# Designing a nanobody against an iron complex transport system substrate-binding protein

The target is a bacterial iron complex transport system substrate-binding protein.

Target sequence: MKIEKYAFGRMTVSGSTFTSDVVIFPERIRSPWWREEGHLLQLKDIEDILEYRPEALVIGTGYYGQMRVDPEVIEKLRDLNIDYYIQDSRKGMDIYNSLDTERKVGAFHLTC

Starting nanobody, numbered sequentially along the chain: EVQLVESGGGLVQAGGSLRLSCVASGIDAGSLHVAWYRQPPGNERDWVATILRRHKGYADSVKGRFTVSRDNAKNTLYLQMNSLEPEDTATYYCWDVRRMIWGQGTLVTVSS

Backbone model:
Amino acid sequence: MKIEKYAFGRMTVSGSTFTSDVVIFPERIRSPWWREEGHLLQLKDIEDILEYRPEALVIGTGYYGQMRVDPEVIEKLRDLNIDYYIQDSRKGMDIYNSLDTERKVGAFHLTC
Amino acid sequence: EVQLVESGGGLVQAGGSLRLSCVASGIDAGSLHVAWYRQPPGNERDWVATILRRHKGYADSVKGRFTVSRDNAKNTLYLQMNSLEPEDTATYYCWDVRRMIWGQGTLVTVSS
Repeated sequence: MKIEKYAFGRMTVSGSTFTSDVVIFPERIRSPWWREEGHLLQLKDIEDILEYRPEALVIGTGYYGQMRVDPEVIEKLRDLNIDYYIQDSRKGMDIYNSLDTERKVGAFHLTC
Repeated sequence: EVQLVESGGGLVQAGGSLRLSCVASGIDAGSLHVAWYRQPPGNERDWVATILRRHKGYADSVKGRFTVSRDNAKNTLYLQMNSLEPEDTATYYCWDVRRMIWGQGTLVTVSS
């Protein structure tokens, strides 16, 4: 998967354009990606990602970086030895495309 | 306190080469995850290249011409720029991916 374009509220991944938040797995894309608290990422929001056990996870916190990440999420990623990168979604795109592993996941908030 | 300092910018003729350095203080080199960005005059910052612990990535416009590397003994990351073109003229910045901090930038001018 490659992120080809990102603008506020819109992302193109491997030829498909999404207007809701996305989780990019190696061979599938989950969209919409709903969170119980829109600007707080919690463990329950990433259960499918944790079950997958990626080598690397990019968390895009929105165009302006306004989504916060619960410290429990970070603790869990460390416990599972997952390389993680938390960036606003513009820089998150760049980091995601920099990862040369097939076992990467990107979870992106597309608006604020 | 962690700080990043870029150096190595200057004036170079088209076709020439230049090596930029990004030196970190307050952090061990093995923990450095850096993305290089550049800001052409009057434009936004564009992604150039990334060096993470286990991954490297390049923007399409610089692939095959630019290389990132790391010298852990000197706490330094390098951007080697070859076959420079006038379009590469910009202020170059390093971005610490984990700590989300910018360096002050180093100006590269490529003349014809």

All structures and outcomes here are computed predictions that no experiment has tested.

## T50->H, G57->E and W95->N

Problem: How do T50->H, G57->E and W95->N affect the starting design?

Solution: The variant is far less likely to bind, by the model, and has no reliable pose. In the starting binder, CDR2 residue T50 hydrogen-bonds to the target's helical S98, and G57 grazes it. W95, in CDR3, hydrogen-bonds to target Q87 and rests against K91. Crowding near S98 and losing the large ring are both plausible causes. The start remains the working design.

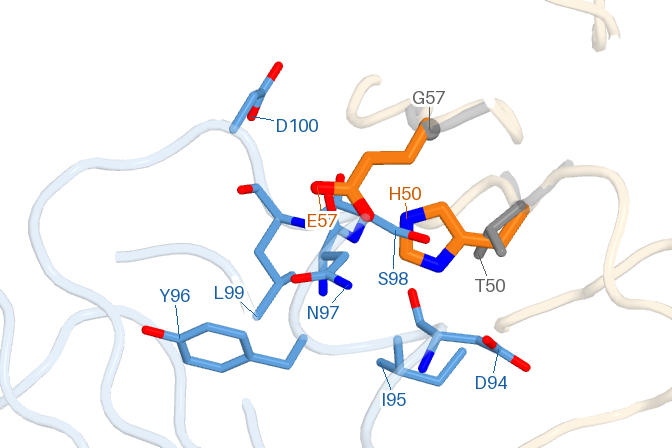
T50->H and G57->E laid onto the earlier pose near target D94 to D100, with old side chains gray, new ones orange and target residues blue. Here and below, any dashes link polar atoms that lie close in one sampled model; only those that persist from model to model count as bonds in the text.

## T50->V and G57->L

Problem: What happens with two hydrophobic CDR2 mutations, T50->V and G57->L?

Solution: A much weaker binder is expected, so both are dropped. The model cannot place the variant confidently. Valine resembles threonine in shape but lacks the hydroxyl to bond with target S98, while leucine adds bulk where glycine has no side chain. Either could be responsible.

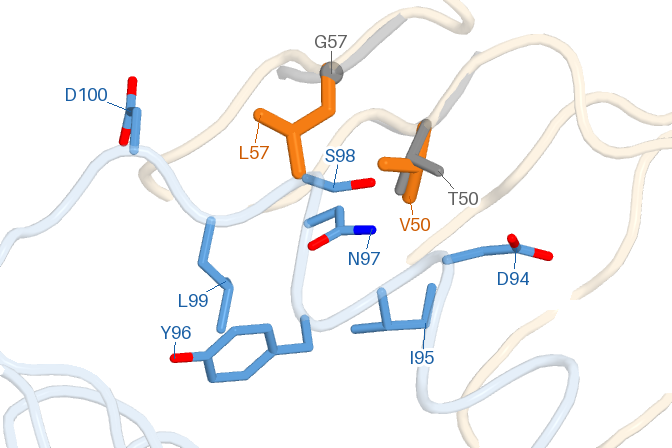
T50->V and G57->L laid onto the earlier pose, beside target D94 to D100.

## T50->S and W95->N

Problem: How does the binder fare with T50->S in CDR2 and W95->N in CDR3?

Solution: By the model, it is far less likely to bind, and the pair is discarded. No dependable pose emerges. Serine keeps a hydroxyl for target S98 but loses a methyl group. Asparagine can hydrogen-bond, yet probably cannot cover target K91 as tryptophan does.

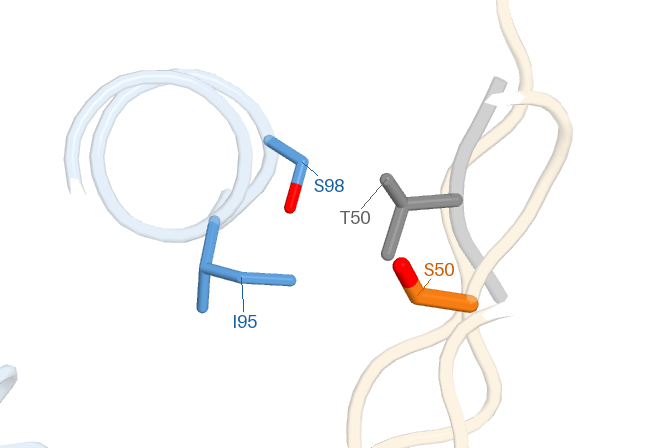
T50->S with target I95 and S98.

## T50->S, K56->Q and G57->S

Problem: What do T50->S, K56->Q and G57->S do together in CDR2?

Solution: This variant is expected to be a far weaker binder and is set aside. Its placement is uncertain. All three original residues lie by target S98, though K56 and G57 only brush it. Binder W95 is intact here, so changes to this stretch of CDR2 appear sufficient to upset the interface.

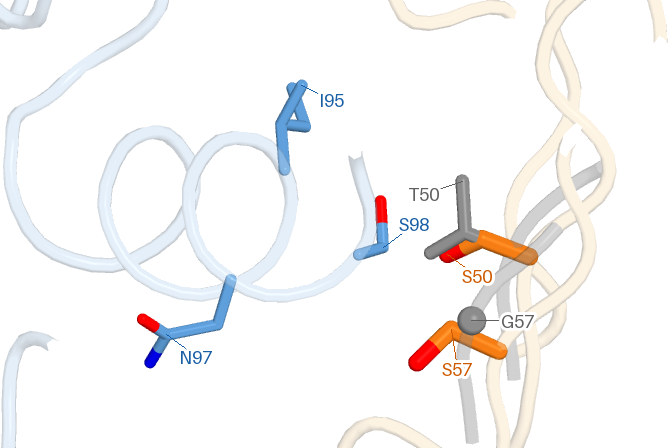
T50->S and G57->S with target I95, N97 and S98.

## H33->F, L52->N and R53->G

Problem: What follows from H33->F in CDR1 with L52->N and R53->G in CDR2?

Solution: Binding becomes much less likely, by the model, and none is kept. Binder H33 and L52 lie against Y85 on a target strand, while R53 just reaches target D83. The variant has no convincing pose. It may suffer from altered packing around the tyrosine, or from losing a positive charge near the aspartate.

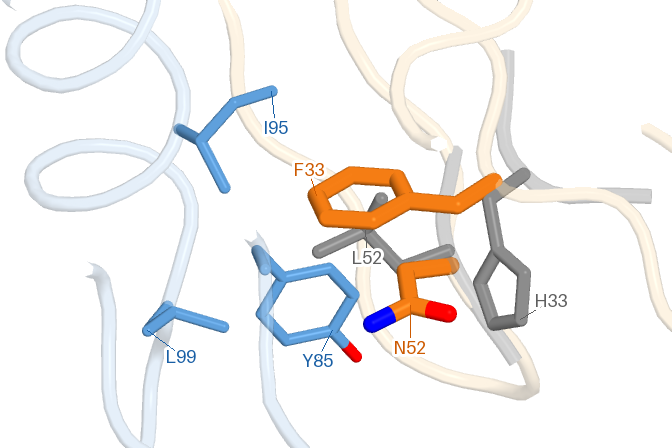
L52->N and H33->F laid onto the earlier pose, with target Y85, I95 and L99.

## V97->P

Problem: What is the effect of V97->P alone in CDR3?

Solution: The expected result is a much weaker binder, so valine stays. Binder V97 sits against target Q87 and I95 and hydrogen-bonds to Q87 through its backbone. Proline has no backbone NH and restricts the loop's shape, which may explain why no credible pose is found.

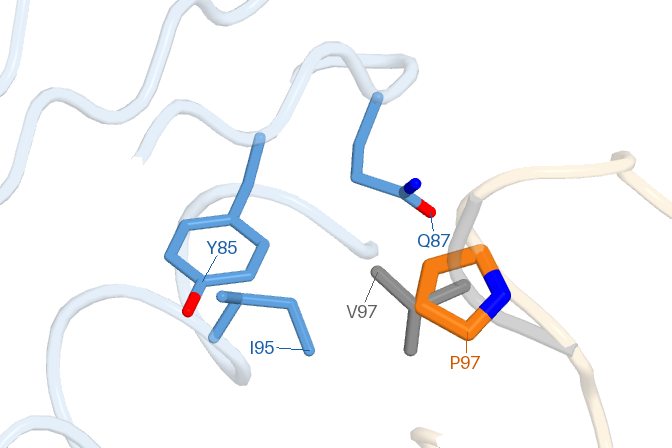
V97->P laid onto the earlier pose, with target Y85, Q87 and I95.

## A29->V, H33->N and H55->N

Problem: How do A29->V and H33->N in CDR1 combine with H55->N in CDR2?

Solution: The combination is far less likely to bind, by the model, and is dropped. Binder A29 has no lasting contact, but H33 meets target Y85, and H55 lies along the target's L99 to T101 loop, hydrogen-bonding to D100. Both histidine contacts change at once and the pose is unresolved, so the cause cannot be singled out.

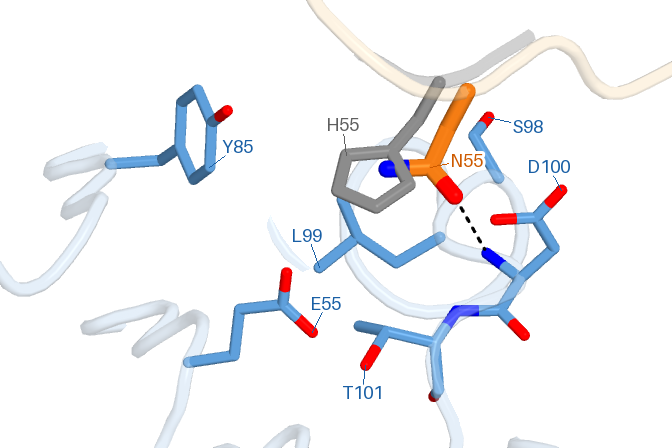
H55->N with target E55, Y85 and S98 to T101.

## L52->F and V97->L

Problem: What comes of enlarging two hydrophobic residues with L52->F and V97->L?

Solution: The variant is expected to bind much more weakly, leaving the working design unchanged. Binder L52 touches target Y85, and V97 touches Q87 and I95. Larger side chains may not fit these spaces, although there is no trustworthy pose to show a clash.

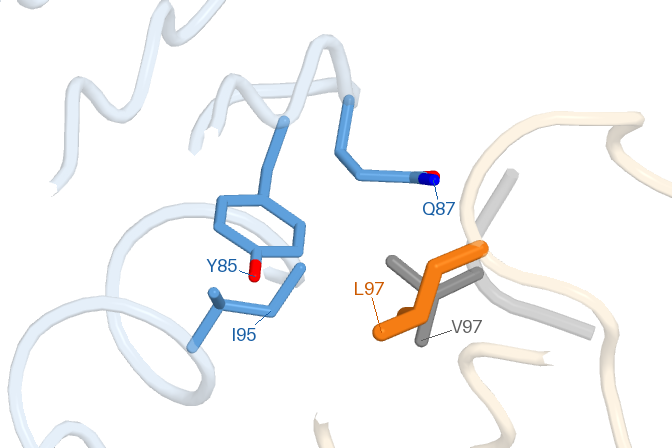
V97->L with target Y85, Q87 and I95.

## M100->S

Problem: What does M100->S in CDR3 do?

Solution: It is expected to give a stronger binder and enters the working design. The methionine only skims target I86 and Q87, whereas serine hydrogen-bonds to Q87. Binder W95 trades its own bond to Q87 for packing, and V97 stops packing there. A small polar side chain seems to suit the glutamine better than a long, nonpolar one.

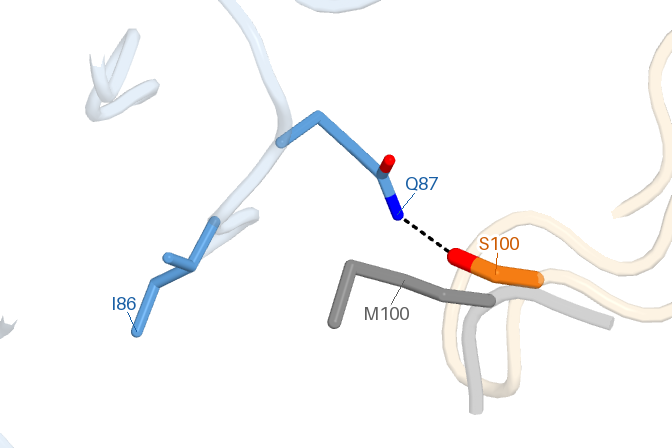
M100->S with target I86 and Q87.

## K56->I and V97->T

Problem: With S100 in the binder, what do K56->I and V97->T bring?

Solution: By the model, this variant is much less likely to bind, and it is not adopted. Binder K56 lightly touches target S98 and D100. V97 meets target I95 and keeps its backbone bond to Q87. The mutations remove a charge and put a hydroxyl near a hydrophobic residue, but without a reliable pose their effects are unclear.

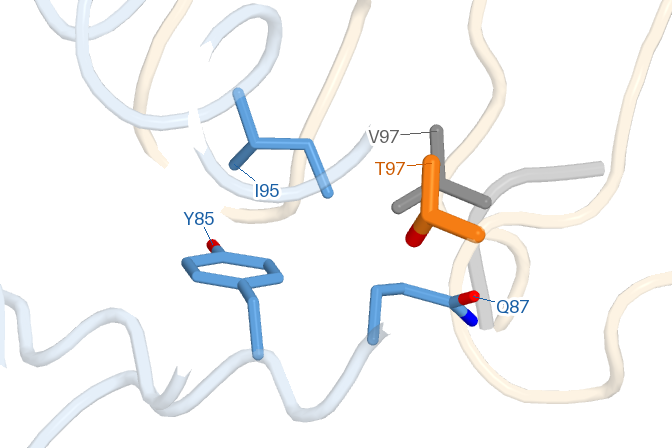
V97->T with target Y85, Q87 and I95.

## R54->Q, K56->N and G57->S

Problem: How does CDR2 respond to R54->Q, K56->N and G57->S?

Solution: A far weaker binder is expected, and all three are discarded. Binder R54 forms a salt bridge with target D83, which neutral glutamine cannot reproduce. That is a plausible cause, but the other two mutations also alter the loop beside target S98, and the model settles on no pose.

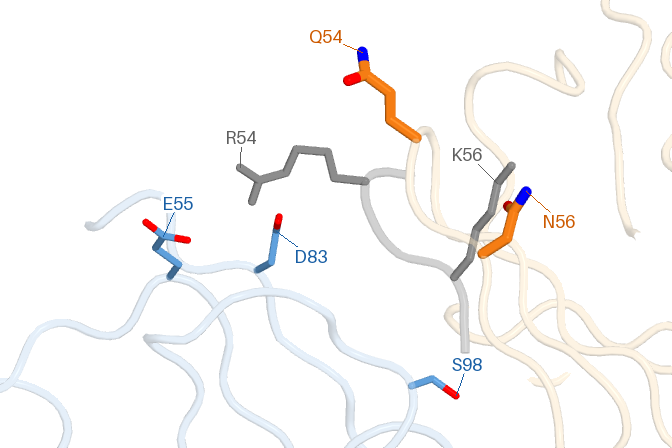
R54->Q and K56->N with target E55, D83 and S98.

## H33->D and H55->G

Problem: What happens when H33->D and H55->G replace two histidines?

Solution: The variant is more likely to bind, by the model, and becomes the working design. Binder D33 still packs against target Y85 and adds a hydrogen bond to it. G55 gives up the histidine's packing and bonds along the target's L99 to T101 loop.

Binder R54 now lies against L99 and forms a backbone-to-backbone bond with target D100, while L52 meets target S98. The bond from binder T50 to S98 disappears, as does the salt bridge from binder D60 to target K2. Glycine may let CDR2 settle differently, but neither mutation can be credited alone.

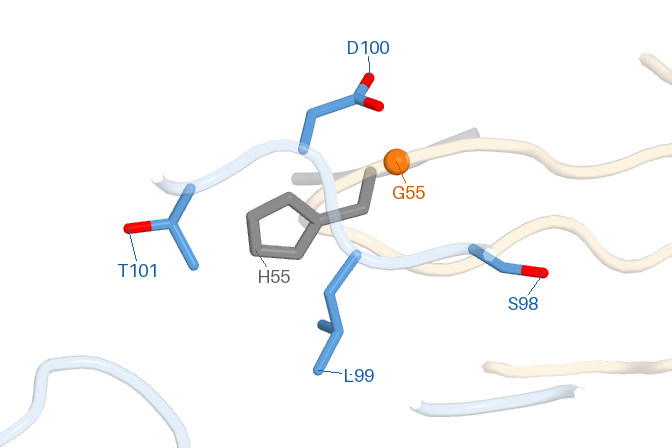
H55->G with target S98, L99, D100 and T101.

## S31->E, K56->I and V97->T

Problem: What do S31->E, K56->I and V97->T do to the new working design?

Solution: Together they are expected to make a stronger binder, and all are carried forward. Binder E31, in CDR1, has no steady contact, like the serine before it. I56 retains a backbone bond with target S98, and T97 keeps valine's contacts with target Y85, I95 and Q87.

Binder R54 shifts its packing from target L99 to E55, W95 gains target I95, and R98 loses its bonds to target D83 and Y85. These changes do not clearly explain the gain. K56->I and V97->T fared badly earlier, so their effect apparently depends on E31, the histidine replacements, or both.

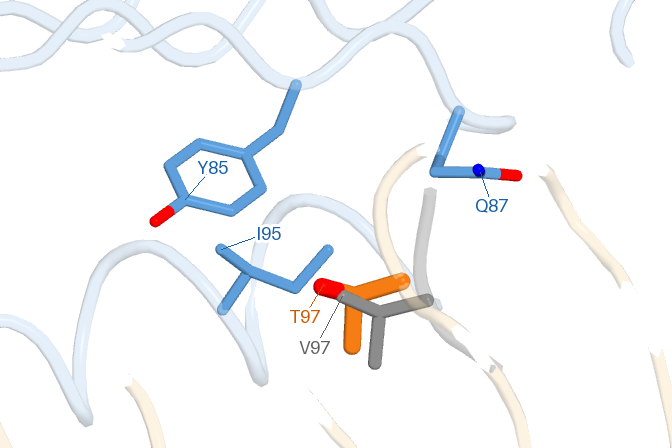
V97->T with target Y85, Q87 and I95.

## D33->W, I56->N and G57->A

Problem: What results from D33->W, I56->N and G57->A?

Solution: The model makes binding far less likely, so the working design stands. The variant lacks a dependable pose. Tryptophan replaces the binder's small hydrogen-bond partner for target Y85 with a bulky ring. The other mutations could disturb the backbone bond between binder residue 56 and target S98.

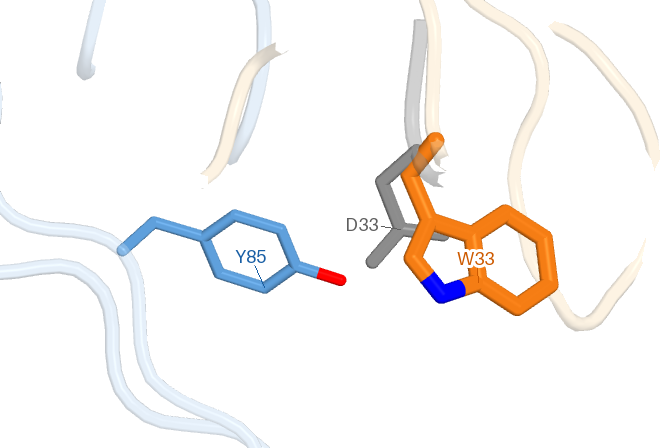
D33->W laid onto the earlier pose, beside target Y85.

## G55->N

Problem: What does G55->N do on its own?

Solution: It is expected to yield a much weaker binder, and glycine stays. Asparagine packs against target L99, where glycine only grazes S98 and D100. However, binder R54 loses its contact with target E55 and its salt bridge to D83, and L52 moves from target S98 to Y85. The added side chain seems to displace its neighbours at a cost that outweighs the new contact.

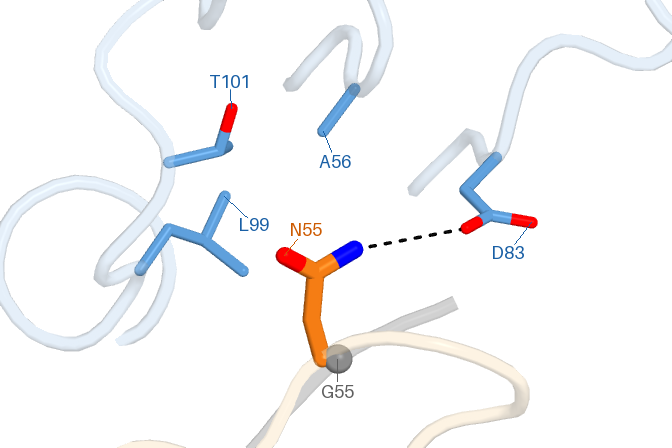
G55->N with the old binder laid onto the new pose, showing target A56, D83, L99 and T101.

## D33->S

Problem: How does the single CDR1 mutation D33->S fare?

Solution: This variant is much less likely to bind, by the model, so aspartate is retained. Serine hydrogen-bonds to target D83, giving up the bond and packing with Y85. Binder R98 gains a salt bridge to D83, while R53 loses one. The shorter serine apparently cannot replace aspartate's hold on the tyrosine.

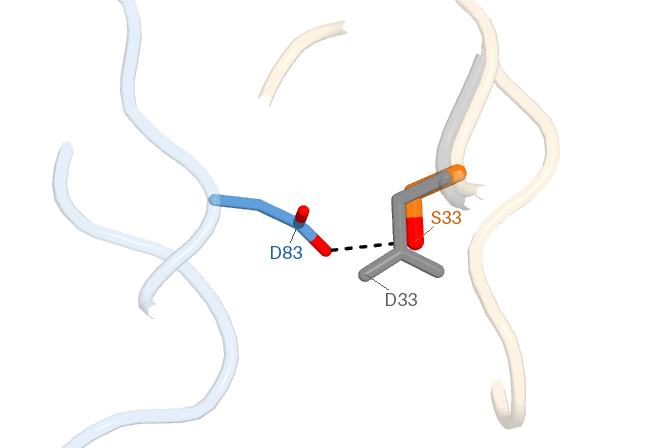
D33->S with the old binder laid onto the new pose, showing target D83.

## The final design

The best design carries S31->E, H33->D, H55->G, K56->I, V97->T and M100->S. It has a confidently modelled interface and is expected to be a far stronger binder than the start.

Final sequence: EVQLVESGGGLVQAGGSLRLSCVASGIDAGELDVAWYRQPPGNERDWVATILRRGIGYADSVKGRFTVSRDNAKNTLYLQMNSLEPEDTATYYCWDTRRSIWGQGTLVTVSS

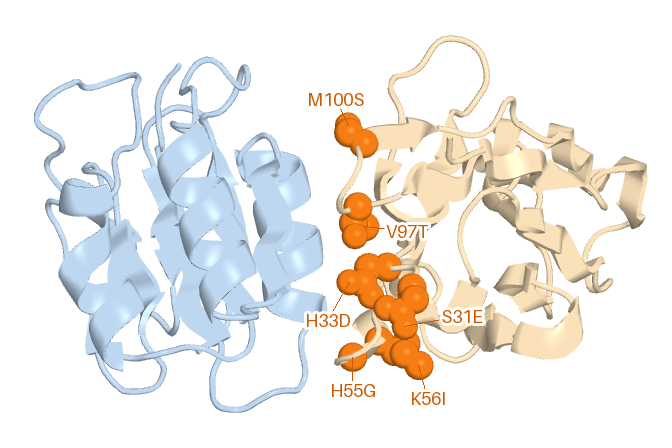
The whole final complex, with the target pale blue, the binder pale orange and side chains that differ from the start as orange spheres.

## What this target wants

Along the target's D83 to Q87 strand, the predictions favor aspartate at binder position 33 for Y85 and a small polar serine at 100 for Q87. Arginines at 53 and 54 pair with target D83, and R54 also pairs with E55.

Against the target helix, they favor aromatic framework residues: binder Y37 and W47 at D94, and W102 at K91. Binder W95 covers target Q87, K91 and I95. Position 97 suits a compact, branched valine or threonine that preserves the backbone bond to Q87.

Around target S98 to D100, the favored CDR2 has T50 and L52 for packing, backbone bonds from residues 54 and 56, and glycines at 55 and 57.

The clearest mutations to avoid, each tested alone, are V97->P, G55->N and D33->S. Changes at binder T50, L52, R53, R54, G57 and W95 also lower predicted binding, but they appear only in combinations, so their individual costs remain uncertain.